# Mutating a nanobody against a bacterial monooxygenase reductase

The target is the reductase component of bacterial 3-hydroxy-9,10-secoandrosta-1,3,5(10)-triene-9,17-dione monooxygenase.

Target sequence: MTQAFDPQQFRAALGQFATGIAVVTAVGPEGRPAGVTVNSFASVSLDPPLVLWCLAHKAATMPVFQAAGHFAVNILAADQVEFSNRFALPQADRFAGVDWTPGLGGAPLLDGCCARLECRAETRHGAGDHVIFVGRVERLAREERPPLIYHASRYGALAELPAAPKVAQTPM

Starting nanobody, numbered sequentially rather than by an antibody scheme: QLQLVESGGGLVQAGGSLRLSCTASGSTGAMGWFRQGPGKEREFVAYIDQYGIIIYYADSVKGRFTISRDNAKNTLYLQMNSLKSEDTAVYYCAAQDPYDINVWVWGKGTRVTVSS

Structure prediction before any mutation:
Amino acid sequence: MTQAFDPQQFRAALGQFATGIAVVTAVGPEGRPAGVTVNSFASVSLDPPLVLWCLAHKAATMPVFQAAGHFAVNILAADQVEFSNRFALPQADRFAGVDWTPGLGGAPLLDGCCARLECRAETRHGAGDHVIFVGRVERLAREERPPLIYHASRYGALAELPAAPKVAQTPM
Amino acid sequence: QLQLVESGGGLVQAGGSLRLSCTASGSTGAMGWFRQGPGKEREFVAYIDQYGIIIYYADSVKGRFTISRDNAKNTLYLQMNSLKSEDTAVYYCAAQDPYDINVWVWGKGTRVTVSS
Repeated sequence: MTQAFDPQQFRAALGQFATGIAVVTAVGPEGRPAGVTVNSFASVSLDPPLVLWCLAHKAATMPVFQAAGHFAVNILAADQVEFSNRFALPQADRFAGVDWTPGLGGAPLLDGCCARLECRAETRHGAGDHVIFVGRVERLAREERPPLIYHASRYGALAELPAAPKVAQTPM
Repeated sequence: QLQLVESGGGLVQAGGSLRLSCTASGSTGAMGWFRQGPGKEREFVAYIDQYGIIIYYADSVKGRFTISRDNAKNTLYLQMNSLKSEDTAVYYCAAQDPYDINVWVWGKGTRVTVSS
């Protein structure tokens, strides 16, 4: 099959879409915590309340998320770049020295996030070299914290747009 | 496929210096160095983002190691100064996919031995 673009062009185009960053967590065998940083989180539905995220087939955490009945989406704040790197870096013990509390199904909840969405695993869909995980949100928490932004492989922060120009009103 | 080749390892006396290099076969996102000492688990050493702006070090190497990259040559570096016997390990280069933050590719490693 012939493509009109090469893989670098595709990656560059995808990188233009700014995202938040989340750490998705679950428990694996014997209650061991697992977590992975993603930039693929999206809302799906309001009723029922559904979200999705995607994980590469070759991710070391894939067996845990394939088997988990619950997972938590920990949406990172701007001051949590360390969590983003920790759960994205390939290392054996991502939870060493991390303070967390168990959520629904035992899924780890990380402190200081903008939001945490506690999900029951709803469906899983293979899609090319990734799996789409759909979760039904059963419990949530939100705090007013500036979000961590990811764009073109760089961390960023949210900035407000300037005020819109004043528009003259027409008398009725 | 993306391939990573490390070089620059060798035998060095404590207090000495080495510079590791890692050449990638194509464009990468963030890159990092990891190491695995005898009988130990692989551990994080240093991270540098795609543009060389965000840099992190493991506490055990801060002030002694410097990570850098030359994107024109697709090459990652690790300058290791004030080496200690506990720095003895196989050092691995890793590269993050520039668009999927959790996808990483690994090199085969280069051995560093620090003698007293």

Every structure and binding outcome here is computed, not measured.

1. Q: Would mutating the binder's isoleucine 53 to tyrosine hurt its predicted binding? A: No, it likely has no real effect. Position 53 lies in CDR2, the second of the nanobody's binding loops. Neither version can be placed reliably on the target, so there are no trustworthy contacts to compare. The starting sequence remains the reference, the best design so far and the one on which the next mutation is made.

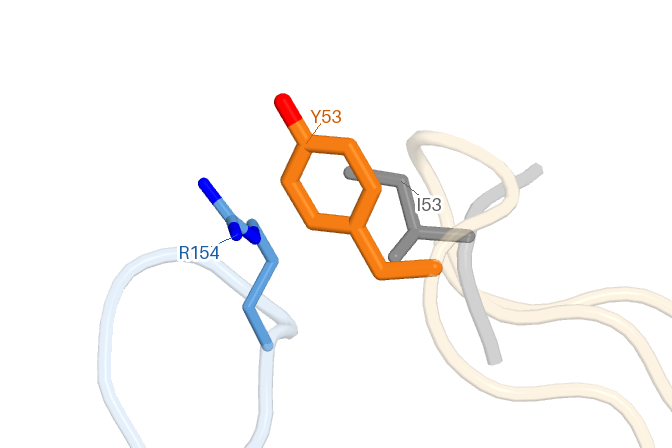
Isoleucine 53 to tyrosine, with the old side chain in gray, the new one in orange and target Arg154 in blue. Throughout, dashed lines are the polar contacts of just the one model drawn; only those that persist from model to model count as bonds in the text.

2. Q: The claim is that changing binder tyrosine 99 to aspartate improves predicted binding. Agree or disagree? A: Disagree; it is predicted to bind worse than the reference. The mutation trades an aromatic ring in CDR3, the third binding loop, for a short, charged side chain. Losing nonpolar surface may be the cost, but the placement of both designs is too uncertain to confirm that. Tyr99 stays.

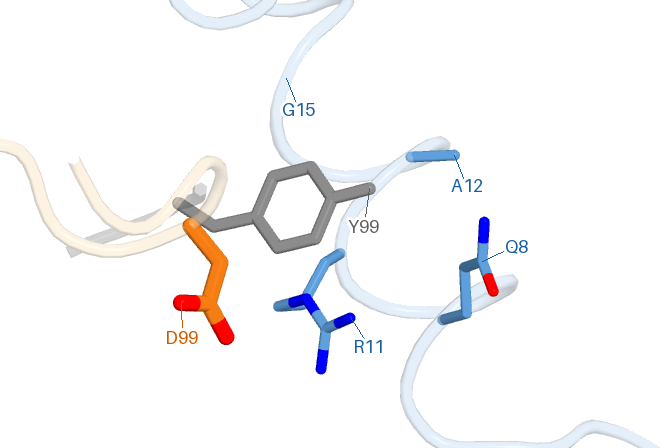
Tyrosine 99 to aspartate, shown with target Gln8, Arg11, Ala12 and Gly15.

3. Q: Does the binder gain or lose predicted affinity on changing asparagine 102 to phenylalanine? A: It is predicted to lose affinity. A small polar amide in CDR3 becomes a bulky hydrophobic ring. Again, neither design settles into a dependable position, so contacts cannot explain the result. The reference is unchanged.

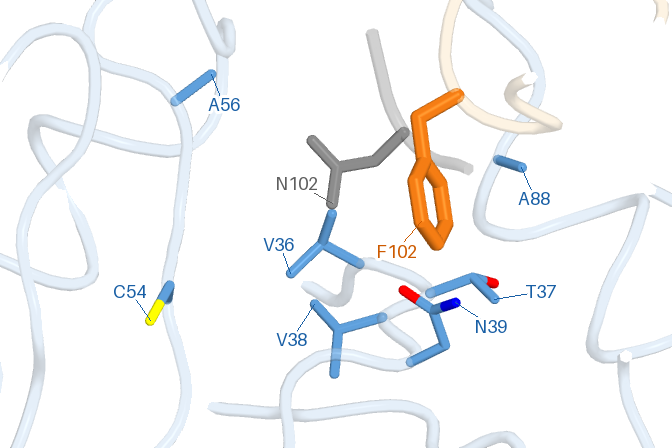
Asparagine 102 to phenylalanine, with target residues including Val36, Thr37, Val38 and Asn39.

4. Q: Would changing glutamine 50 to leucine weaken the binder's modelled hold on the target? A: No, it should actually help a great deal. With glutamine at this CDR2 position, the binder has no reliable placement. With leucine it has one, and Leu50 rests against target Ser153 and Arg154. Arginine has a hydrocarbon stretch below its charged tip, and a nonpolar leucine plausibly suits that surface better than an amide does. This design becomes the reference.

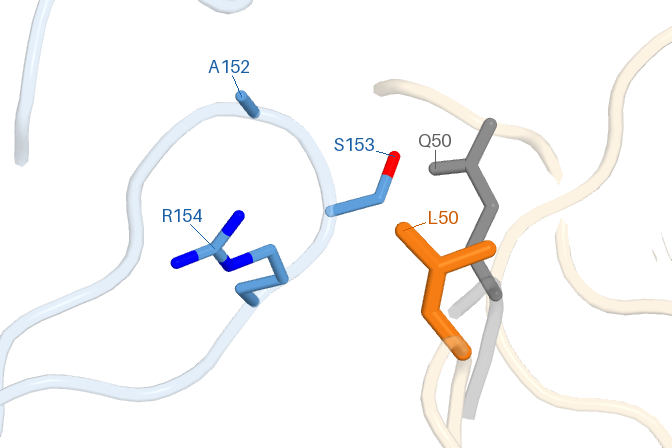
Glutamine 50 to leucine, shown with target Ala152, Ser153 and Arg154.

5. Q: Changing binder isoleucine 101 to threonine gives a better predicted binder than the reference. Agree or disagree? A: Disagree; computed binding is far worse. Ile101, in CDR3, nestles against target Thr37, Val38, Asn39, Tyr150 and Tyr155, and makes a backbone hydrogen bond to Asn39. With threonine, the whole binder's position becomes uncertain. Threonine is branched like isoleucine but smaller and more polar, which suggests that this site prefers a nonpolar occupant. Ile101 stays.

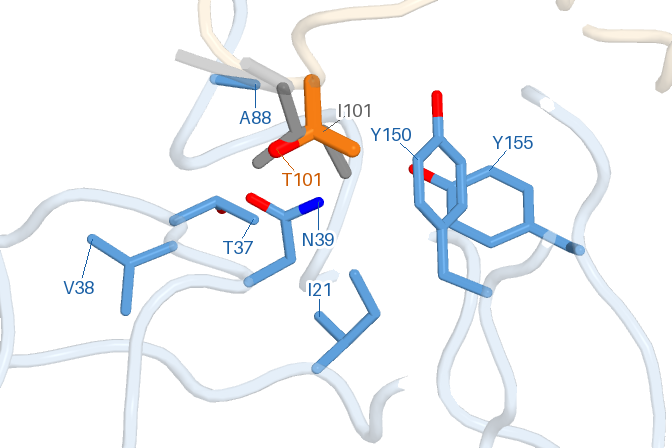
Isoleucine 101 to threonine, with target residues including Thr37, Val38, Asn39, Tyr150 and Tyr155.

6. Q: Is affinity expected to rise or fall on mutating binder aspartate 100 to tyrosine? A: It is expected to rise. Asp100, in CDR3, forms a hydrogen bond with target His130, whereas Tyr100 packs against that same histidine. The broad tyrosine ring may offer enough contact surface to outweigh the lost bond, and it avoids the cost of drawing a charged group out of water. The new reference carries both Leu50 and Tyr100.

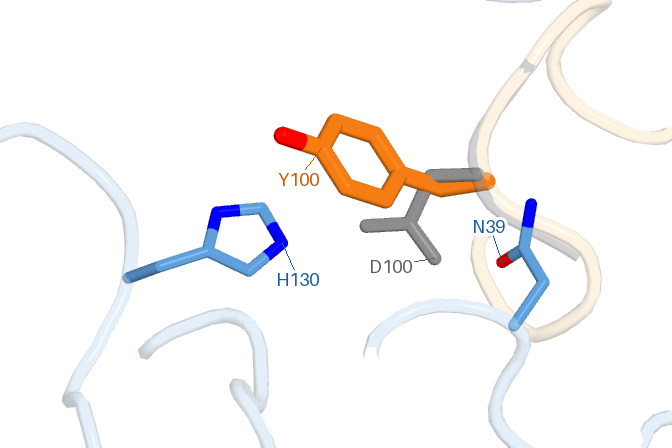
Aspartate 100 to tyrosine, shown with target Asn39 and His130.

7. Q: Would mutating binder tryptophan 104 to leucine hurt modelled binding? A: Yes, it is predicted to hurt badly. Near the end of CDR3, Trp104 lies against target Leu89 and Pro90 and hydrogen bonds to the backbone of Ala88. Leucine still touches Leu89 and Pro90, but its side chain has no hydrogen bond donor. The missing bond, perhaps together with the smaller surface, is the likely cause. The reference keeps Trp104.

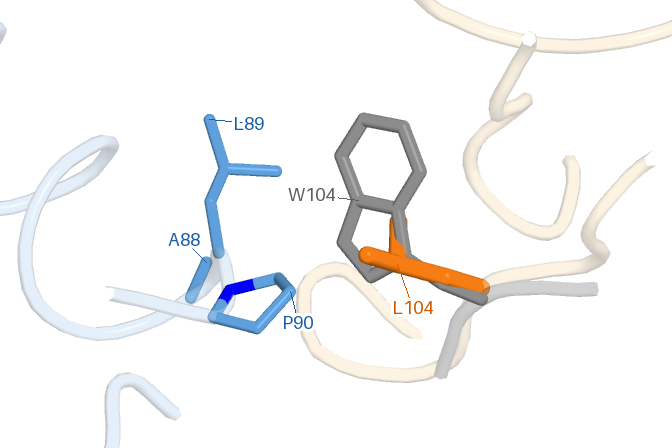
Tryptophan 104 to leucine, shown with target Ala88, Leu89 and Pro90.

8. Q: The claim is that mutating binder asparagine 102 to tyrosine strengthens predicted binding. Agree or disagree? A: Disagree; it is predicted to bind far worse. Asn102 touches target Val36 and hydrogen bonds to the backbone of Thr37. Tyrosine loses that bond, although it contacts Val36, Thr37, Val38 and Leu55 and forms a hydrogen bond to His130. Since phenylalanine also fares worse here, the site seems to favor a compact amide that can pair with the target backbone over a large ring. Asn102 stays.

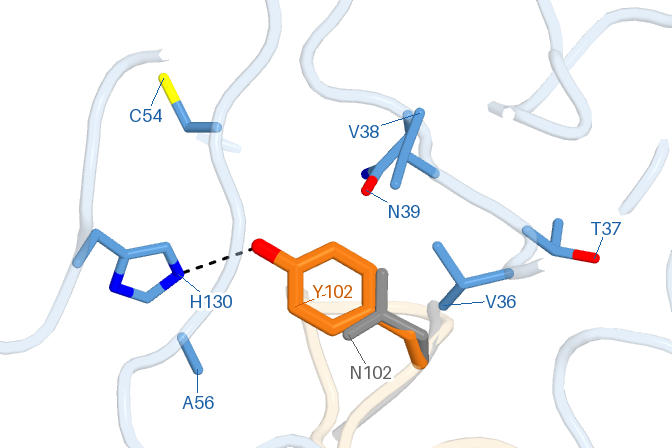
Asparagine 102 to tyrosine, with target residues including Val36, Thr37, Val38 and His130.

9. Q: Does changing binder aspartate 97 to tyrosine gain or lose computed affinity? A: It loses a great deal of computed affinity. Asp97, in CDR3, forms a salt bridge with Arg11 on a target helix. Tyrosine still touches Arg11 but cannot pair with its charge. Elsewhere, binder Tyr99 gains a backbone hydrogen bond to target Ser153, and binder Tyr100 gains packing against target Arg11 and Leu14. Meanwhile, binder Ser27 and Pro98 lose their backbone hydrogen bonds to target Gln8 and Ser153, respectively, and binder Leu50 leaves target Arg154. The salt bridge may therefore help align the wider interface. Asp97 stays.

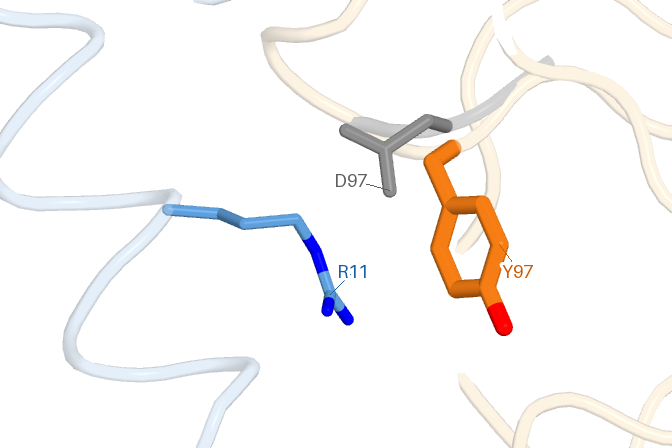
Aspartate 97 to tyrosine, shown with target Arg11.

10. Q: Would changing isoleucine 101 to proline harm the binder's predicted grip? A: No, it likely makes little difference. Proline keeps the packing against target Thr37, Asn39 and Tyr150, while giving up Val38, Tyr155 and the backbone hydrogen bond to Asn39. Its ring leaves no backbone NH to donate, but it is nonpolar, and its rigidity may offset the losses. Set beside threonine, this suggests that nonpolar character matters more here than any of those lost contacts. With no clear gain, the reference keeps Ile101.

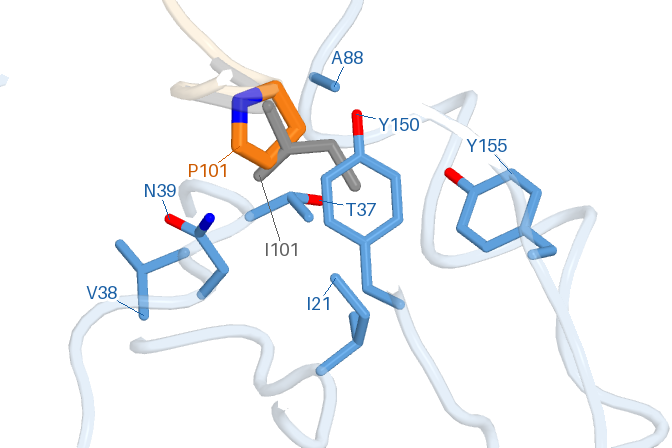
Isoleucine 101 to proline, with target residues including Thr37, Val38, Asn39, Tyr150 and Tyr155.

11. Q: Mutating binder tyrosine 100 to alanine improves on the reference's modelled binding. Agree or disagree? A: Disagree; modelled binding is far worse. The packing against target His130 disappears, and alanine only grazes target Asn39. Binder Tyr56 also stops packing against target Asn85. A methyl group is presumably too short to reach the surface that the ring covers. Tyr100 stays.

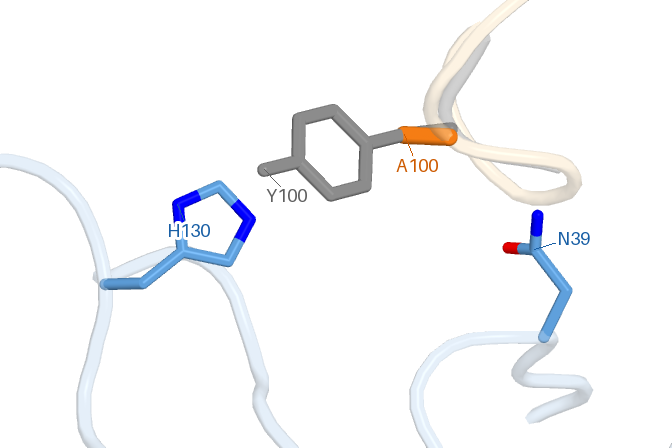
Tyrosine 100 to alanine, shown with target Asn39 and His130.

12. Q: Does predicted affinity go up or down on changing binder alanine 30 to asparagine? A: It is predicted to go down. Ala30, in the first binding loop, CDR1, has no consistent contact with the target. Asparagine brushes target Tyr150 and Ser153, but binder Tyr47 loses its hydrogen bond to target Asn85 and its packing against Asn85 and Leu89. The larger side chain may nudge the binder away from more useful contacts. Ala30 stays.

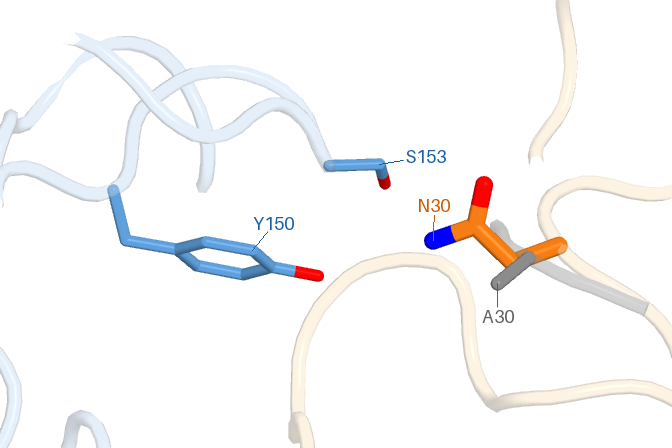
Alanine 30 to asparagine, shown with target Tyr150 and Ser153.

13. Q: Would mutating binder glycine 26 to asparagine hurt computed binding? A: No, no real effect is expected. Gly26, in CDR1, makes only glancing contact with target Gln8, and asparagine packs against it more fully. Contact between two flexible polar side chains may be worth little when water serves both about as well. The mutation is not carried forward.

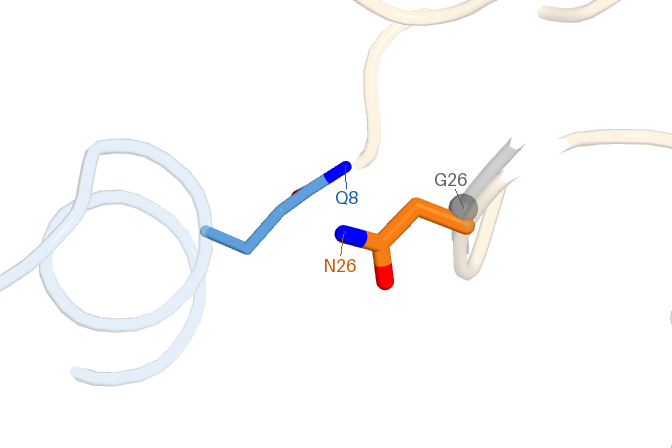
Glycine 26 to asparagine, shown with target Gln8.

14. Q: The claim is that changing binder tyrosine 100 to histidine tightens predicted binding. Agree or disagree? A: Disagree; it is predicted to bind far worse. Like tyrosine, histidine packs against target His130, so the local contacts do not explain the drop. Farther away, binder Leu50 loses its packing against target Arg154. Tyrosine outranks aspartate, alanine and histidine here, which suggests that its larger ring helps seat the binder. The reference is unchanged.

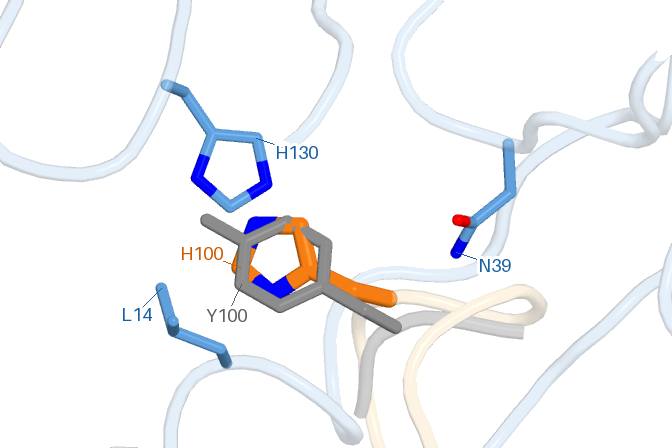
Tyrosine 100 to histidine, shown with target Leu14, Asn39 and His130.

15. Q: Does the binder gain or lose modelled affinity on changing isoleucine 54 to leucine? A: Neither; modelled affinity is about the same. At this CDR2 position, both isomers lie against target Tyr155, which apparently accepts either branching pattern. Binder Tyr56 loses its packing against target Asn85, with no evident net cost. The reference keeps Ile54.

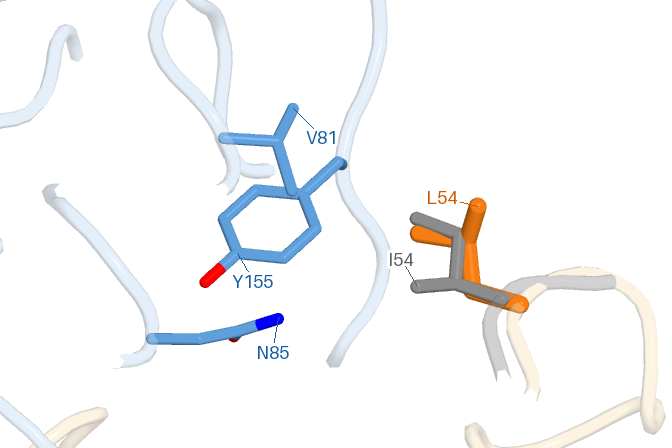
Isoleucine 54 to leucine, shown with target Val81, Asn85 and Tyr155.

16. Q: Would mutating binder tyrosine 51 to aspartate hurt predicted binding? A: No, it should in fact help. Tyr51, in CDR2, packs against target Arg154. Aspartate keeps that contact and adds a salt bridge, the likely source of the gain. The arginine now has complementary neighbors on the binder, with Leu50 supplying nonpolar packing and Asp51 an opposite charge. This design becomes the reference.

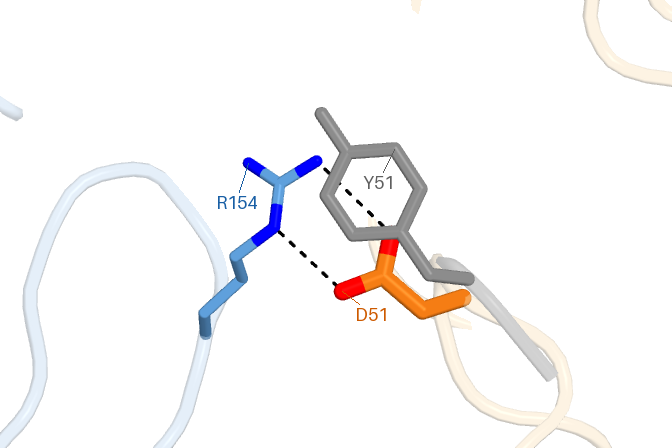
Tyrosine 51 to aspartate, shown with target Arg154.

The best design overall combines glutamine 50 to leucine, tyrosine 51 to aspartate and aspartate 100 to tyrosine. It is predicted to bind far better than the starting nanobody, and its interface is modelled with confidence.

Final sequence: QLQLVESGGGLVQAGGSLRLSCTASGSTGAMGWFRQGPGKEREFVAYIDLDGIIIYYADSVKGRFTISRDNAKNTLYLQMNSLKSEDTAVYYCAAQDPYYINVWVWGKGTRVTVSS

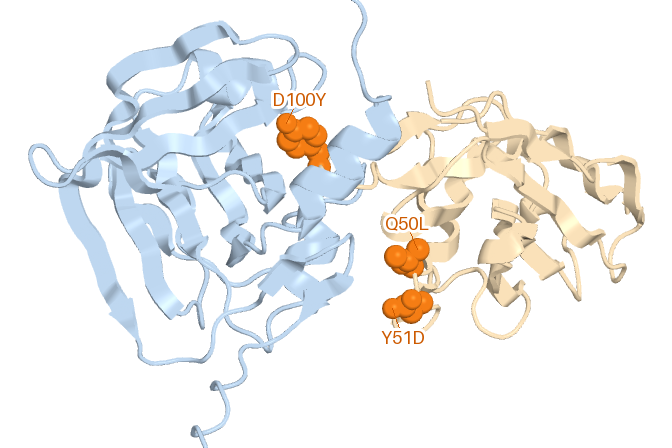
The whole final complex, with the target in pale blue, the binder in pale orange and the side chains that differ from the start as orange spheres.

So what does this target want from a binder? The predictions favor a CDR3 that mixes nonpolar packing with well-placed polar groups. That means an aspartate at 97 to pair with target Arg11, a tyrosine at 99 against target Arg11, Leu14 and Gly15, and another at 100 against target His130. Position 101 does best with a nonpolar residue, either isoleucine or proline. Binder Asn102 and Trp104 supply hydrogen bonds to the target backbone at Thr37 and Ala88.

In CDR2, the predictions favor leucine at 50 and aspartate at 51, both on target Arg154, and isoleucine or leucine at 54 against target Tyr155. Binder Tyr47 and Tyr56 also hydrogen bond to target Asn85, and binder Phe34 and Trp106 rest on target Pro90, though no design tests those positions directly.

The predictions argue against large rings at 97 or 102, aspartate at 99, smaller side chains at 100 or 104, a polar residue at 101 and extra bulk at 30. Added contacts are not enough in themselves: the designs that gain them while giving up the salt bridge at 97 or the hydrogen bond from 102 to the target backbone are predicted to bind far worse.